The target was a transcriptional antiterminator from Brochothrix.

Target sequence: MILPIDAQMIIDESEDRERTAEVVAHTLALMSVQAIVPTEIQVVVLTNHLNEMVKRARLSEKMMTIDPSMFSDVSSESLALATEVVQMIGNLPEDELYLLSIHFETAKYN

Starting nanobody (VHH) binder, numbered sequentially along the chain: EVQLVESGGGLVQPGGSLRLSCAASGFPIILLEMSWVRQAPGKGLEWIGRISYYGSITYNPSLKSLVTISRDNSKNTLYLQMNSLRAEDTATYYCATNYNGSPDFDDANYWGQGTTVTVSS

All structures and effects on binding described here were predicted by computation, not measured.

## Candidate 1: Y54N

With Y54N in CDR2, the binder ranked about the same as the starting design, which remained the running best. Asparagine lay against target M63 as tyrosine had, and binder Y53 gained a hydrogen bond to target R56. In this background, the aromatic ring at position 54 appeared dispensable.

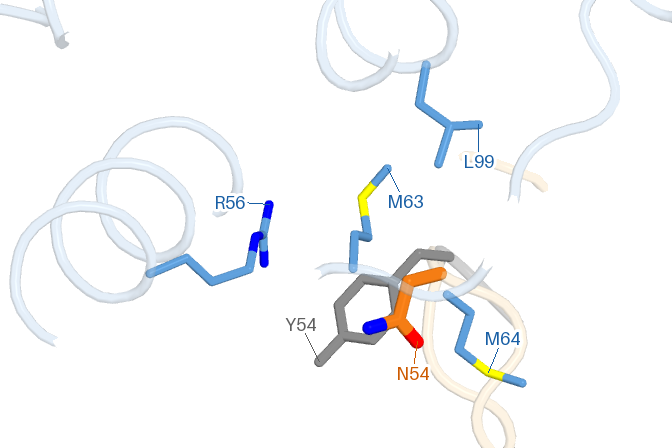
Y54N beside target R56, M63, M64 and L99, with the old side chain in gray, the new one in orange and target residues in blue. The close-ups each come from a single predicted structure, whose polar contacts are dashed; some don't hold up in repeat predictions, and the text doesn't count them.

## Candidate 2: P28Y

The CDR1 substitution P28Y lowered predicted affinity sharply and was dropped. Proline had rested against target T106, whereas the tyrosine variant could not be placed reliably on the target. Added bulk or the loss of proline's backbone constraint may have been responsible.

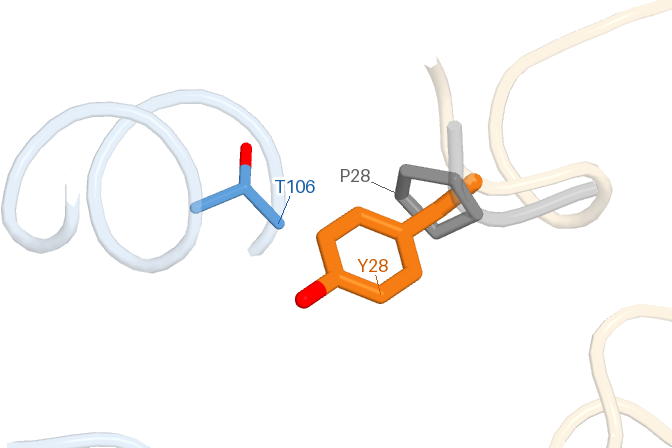
P28Y shown with target T106.

## Candidate 3: P28H

Histidine at the same position, P28H, ranked worse than the running best. It met target I102 in place of T106. Binder L32 gained contact with target V45, but binder F27 lost its contacts with target I41, Q42 and V45. This suggested that the proline helped to position the neighboring phenylalanine, and P28 stayed.

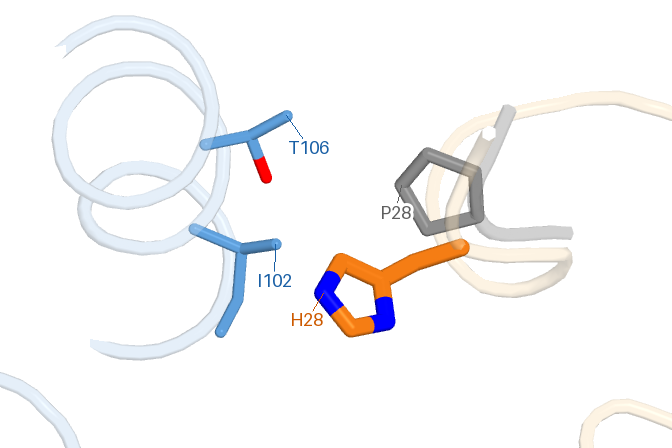
P28H shown with target I102 and T106.

## Candidate 4: Y110L

Computed binding was essentially unchanged by Y110L in CDR3, and the substitution was not kept. The tyrosine had only grazed target I41, and leucine made no persistent contact with the target, as might be expected at the rim of an interface.

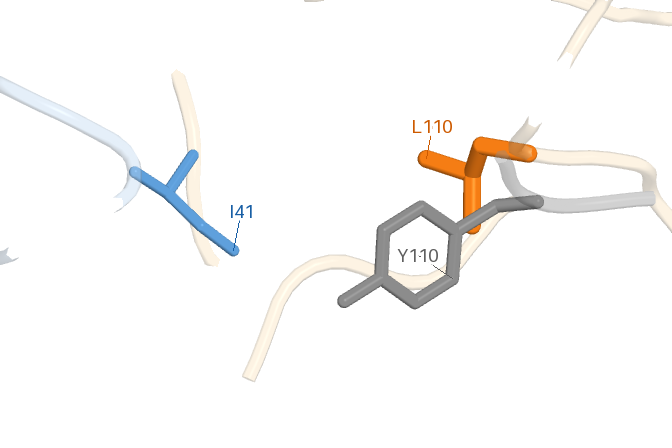
Y110L beside target I41.

## Candidate 5: Y99T

The CDR3 substitution Y99T ranked better and became the running best. Tyrosine had covered I41, V44 and V45, a hydrophobic patch on a target helix. Threonine kept I41 and V45 while giving up V44. Its small, branched side chain may have fitted this patch more comfortably than a large ring, although the contacts alone did not explain the gain.

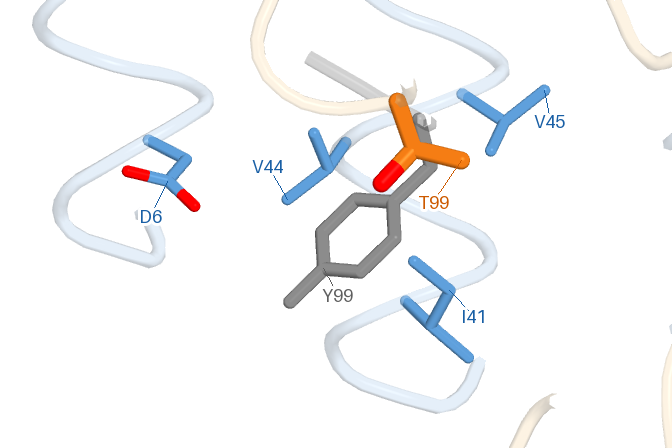
Y99T with target D6, I41, V44 and V45.

## Candidate 6: T99L

Replacing the new threonine with leucine, T99L, left predicted affinity about level. Leucine reached target V44 as well as I41 and V45, and binder N100 gained contact with target I10. Since leucine touched the same residues as the original tyrosine yet matched threonine in rank, side-chain shape probably mattered more than contact with V44. T99 was retained.

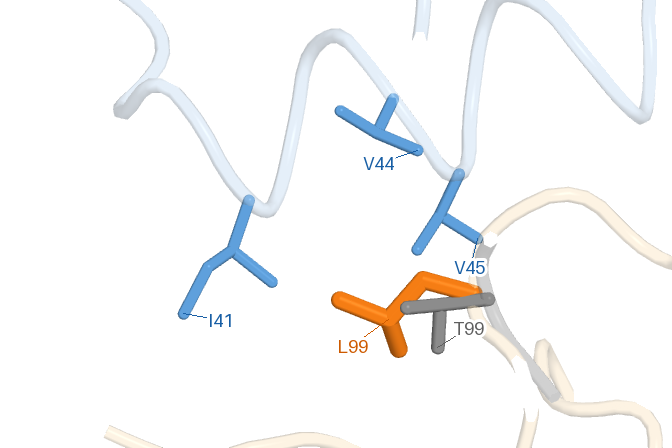
T99L with target I41, V44 and V45.

## Candidate 7: L31V

The candidate carrying L31V in CDR1 was expected to be a far weaker binder and was set aside. Leucine had nestled against I102 and H103 on a target helix, and with valine no dependable binding arrangement emerged. Valine is also hydrophobic, but it is shorter and branches closer to the backbone, so it may have failed to fill the same space.

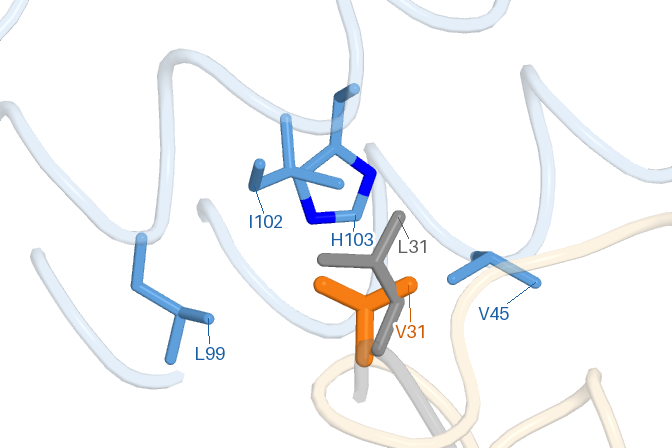
L31V among target V45, L99, I102 and H103.

## Candidate 8: N100G

Computed binding went down with N100G in CDR3, so asparagine stayed. It had leaned on target D6, whereas glycine only brushed target I10, V44 and N48. Removing the side chain plausibly cost some packing, and glycine may also have made the loop more flexible.

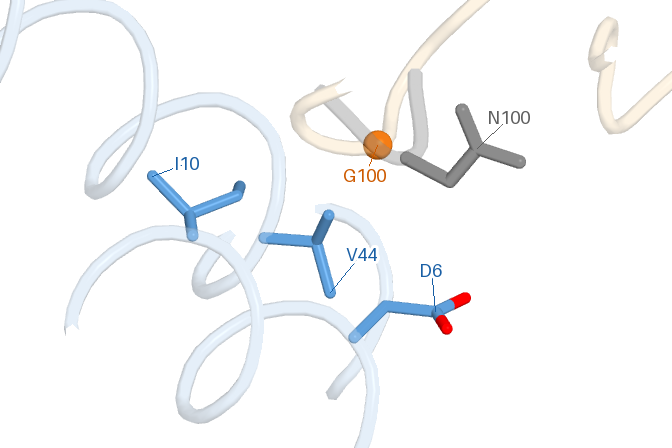
N100G with target D6, I10 and V44.

## Candidate 9: Y53R

Predicted affinity was higher with Y53R in CDR2, which joined Y99T in the running best. Tyrosine had contacted target H49 and L99 and formed a hydrogen bond with target R56. Arginine kept the H49 contact and made a salt bridge with target E52, while binder Y54 gained a hydrogen bond to the same glutamate. Pairing a long, positively charged side chain with this acidic helix residue was the likely source of the improvement.

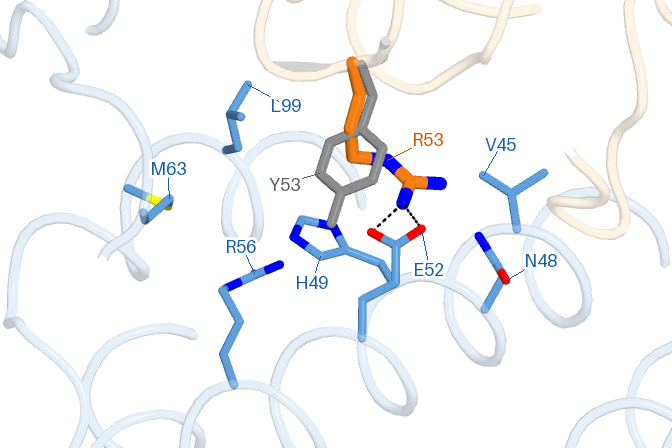
Y53R with nearby target residues, including N48, H49, E52, R56 and L99.

## Candidate 10: N100E

The CDR3 substitution N100E ranked on a par with the running best and was not adopted. Glutamate preserved the contact with target D6 and added one with target I10, but it placed a negative charge near that of D6. Extra packing and repulsion may have roughly cancelled.

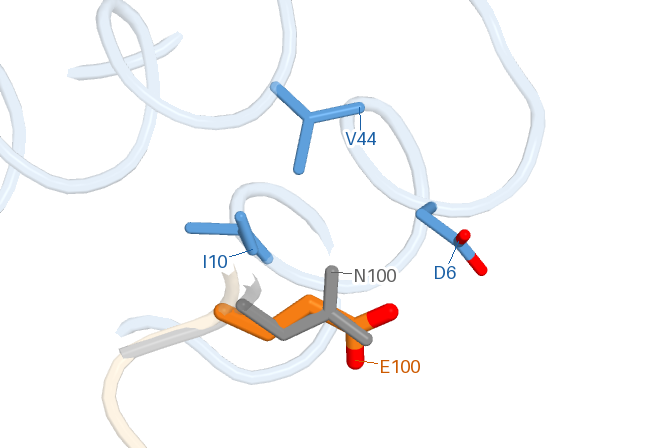
N100E with target D6, I10 and V44.

## Candidate 11: E33Y

With E33Y in CDR1, computed binding went up, and the substitution was carried forward alongside Y53R and Y99T. Glutamate had made no lasting contact with the target, whereas tyrosine lay against target E52 and formed a hydrogen bond with it. Target N48 gained hydrogen bonds with binder R53 and the backbone of binder N100, which also exchanged its contact with target D6 for one with I10. The benefit may have come from this wider polar network, from removing a negative charge near E52, or from both.

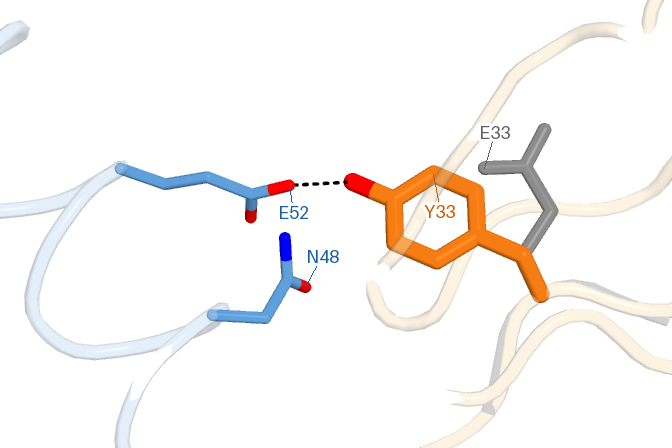
E33Y beside target N48 and E52.

## Candidate 12: L31N

The CDR1 substitution L31N ranked far worse than the running best and was discarded. Leucine had been seated against target L99, I102 and H103, but the asparagine variant yielded no trustworthy model of the complex. Asparagine is fairly close to leucine in size, so its polar amide was probably a poor match for this largely nonpolar surface.

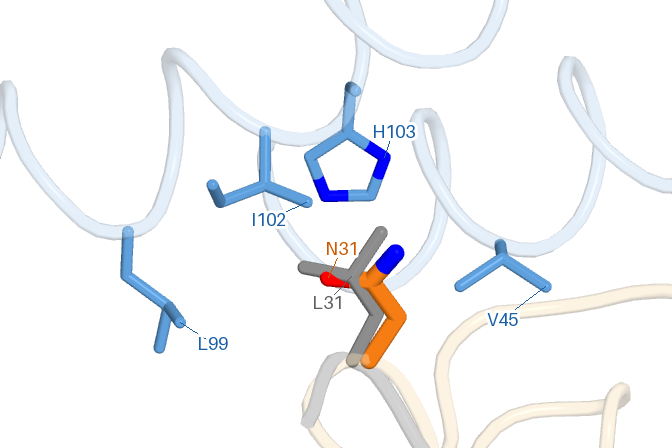
L31N, with the variant overlaid on the earlier design's pose, near target V45, L99, I102 and H103.

## Candidate 13: Y110D

Predicted affinity hardly moved with Y110D in CDR3, and the running best stood. Tyrosine had by now settled against target I41, while aspartate had no stable partner. Binder T99 lost target V45, binder N100 lost target I10, and the backbone hydrogen bond to target N48 passed from binder N100 to G101. As with Y110L, the side chain seemed to matter little, and CDR3 appeared to tolerate some rearrangement.

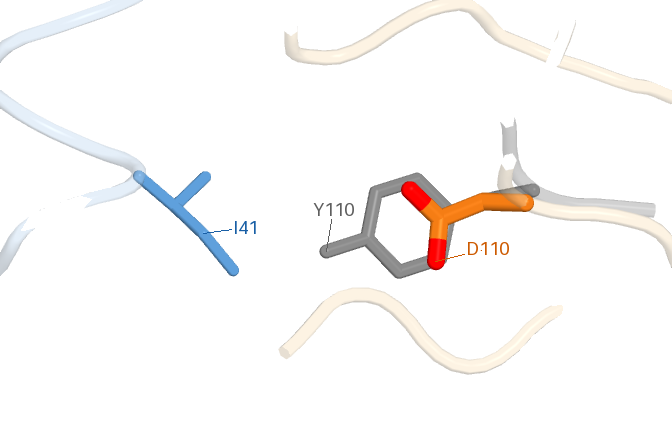
Y110D beside target I41.

## Candidate 14: L32F

Computed binding fell steeply with L32F in CDR1, and leucine was kept. Phenylalanine touched target V45 just as leucine had, but binder F27 lost its hold on target I41, Q42 and V45. The larger ring may have crowded F27 away from the helix. The same F27 contacts had disappeared with P28H, which also ranked lower.

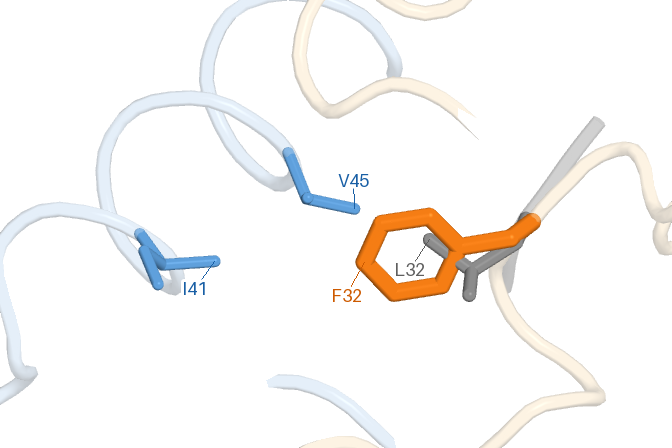
L32F with target I41 and V45.

## Candidate 15: Y33K

The CDR1 substitution Y33K gave a much lower predicted affinity and was not retained. Lysine formed a salt bridge with target E52 in place of tyrosine's hydrogen bond and packing. Binder Y54 lost its hydrogen bond to E52 and gained one to target H49, and the backbone of binder N100 lost its bond to target N48. With binder R53 already paired to E52 in the running best, another positive charge may have added little while disturbing the surrounding network.

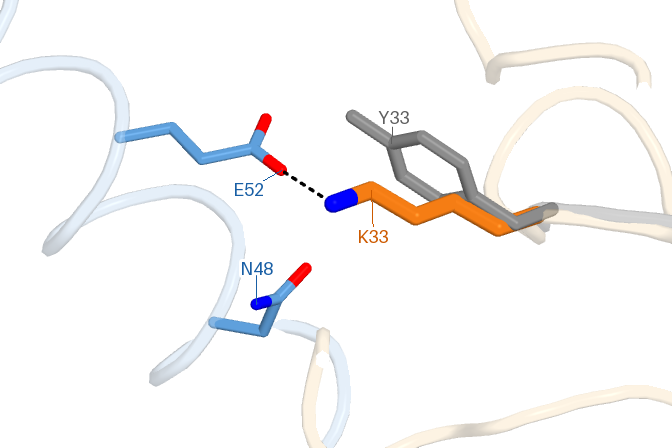
Y33K beside target N48 and E52.

## Candidate 16: P28T

Carrying P28T in CDR1, the binder ranked far below the running best, which was unchanged. Proline had fitted against target I102 and T106, which threonine only skimmed. Binder F27 lost target Q42 and V45, and binder Y33 lost its hydrogen bond to target E52, although binder N100 regained target D6. Because a small replacement fared poorly, as the larger ones had, proline's rigid ring was a likelier requirement than small size alone.

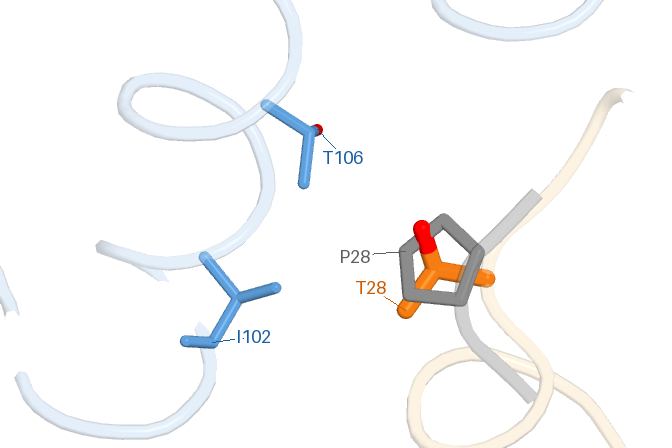
P28T shown with target I102 and T106.

## Candidate 17: Y54F

The CDR2 substitution Y54F was expected to make a much weaker binder and was left out. Phenylalanine preserved the ring contacts with target R56, M63 and L99, but without the hydroxyl it lost the hydrogen bonds to target E52 and R56. Y54N had been tolerated earlier, when Y54 was not yet making these bonds. The hydroxyl therefore seemed to have become important as the neighboring positions changed.

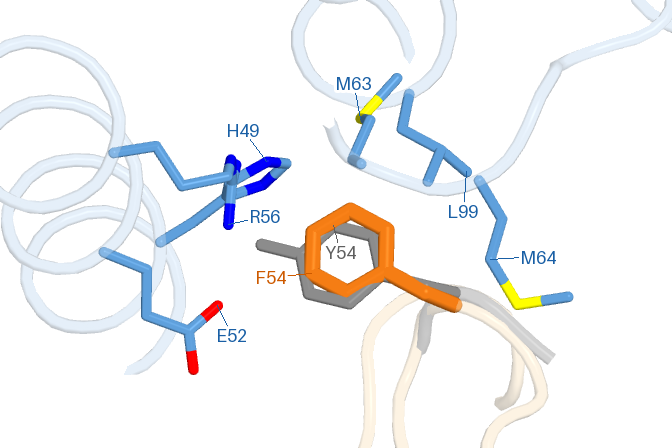
Y54F among target H49, E52, R56, M63, M64 and L99.

## Candidate 18: L31W

Computed binding dropped markedly with L31W in CDR1, and the substitution was rejected. Leucine had engaged target L99, I102 and H103, whereas the position of the tryptophan variant on the target was uncertain. Tryptophan was presumably too large. Together with the valine and asparagine results, this pointed to a site selective for both shape and hydrophobicity.

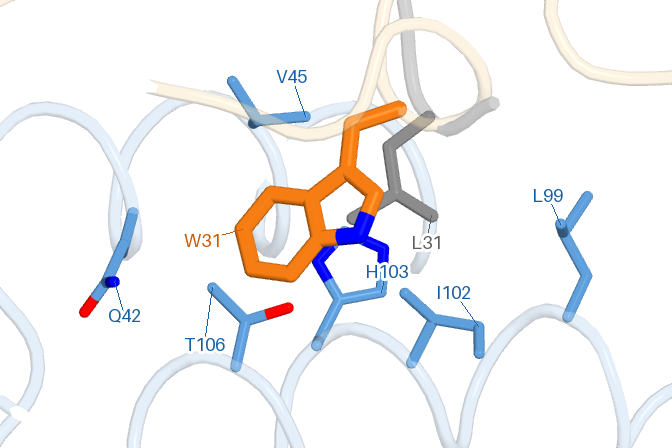
L31W, with the variant overlaid on the earlier design's pose, near target Q42, V45, L99, I102, H103 and T106.

## The final design

The best design overall was candidate 11, which combined E33Y, Y53R and Y99T. It ranked far better than the starting design, and its interface was predicted with confidence.

Final sequence: EVQLVESGGGLVQPGGSLRLSCAASGFPIILLYMSWVRQAPGKGLEWIGRISRYGSITYNPSLKSLVTISRDNSKNTLYLQMNSLRAEDTATYYCATNTNGSPDFDDANYWGQGTTVTVSS

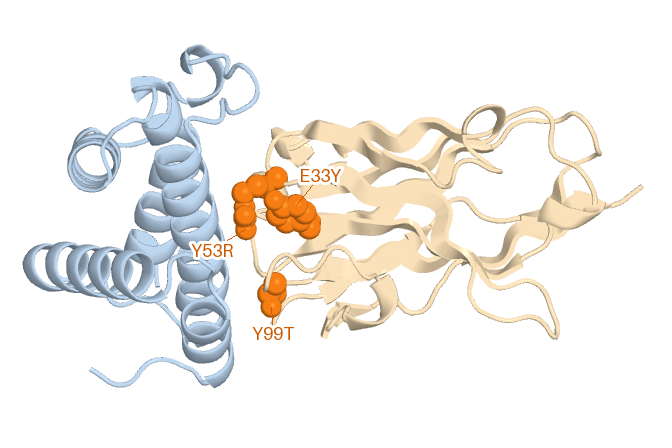
The whole final complex, with the target in pale blue, the binder in pale orange and the side chains introduced by E33Y, Y53R and Y99T as orange spheres.

## What the predictions favored

The predictions favored a closely fitting, hydrophobic CDR1. Binder F27 and L32 lay on the target helix around V45, P28 met target I102 and T106, I30 met target F71 and L99, and L31 sat against target L99, I102 and H103. Proline at 28 and leucine at 31 and 32 outranked every replacement tried. F27 and I30 were never substituted, so their importance could only be inferred from contacts.

Around target E52, the preferred arrangement was polar, with arginine at binder position 53 for the salt bridge and tyrosines at 33 and 54 for hydrogen bonds and packing. This network extended to target N48 and R56. CDR3 was more permissive: threonine or leucine suited position 99 against target I41 and V45, asparagine or glutamate served at 100, and position 110 accepted both leucine and aspartate.

The changes to avoid, according to the predictions, were replacing binder P28, making position 31 smaller, larger or polar, and placing an aromatic ring at 32 or 99. Also disfavored were glutamate or lysine at 33, glycine at 100, and removal of the Y54 hydroxyl once the network around target E52 was in place.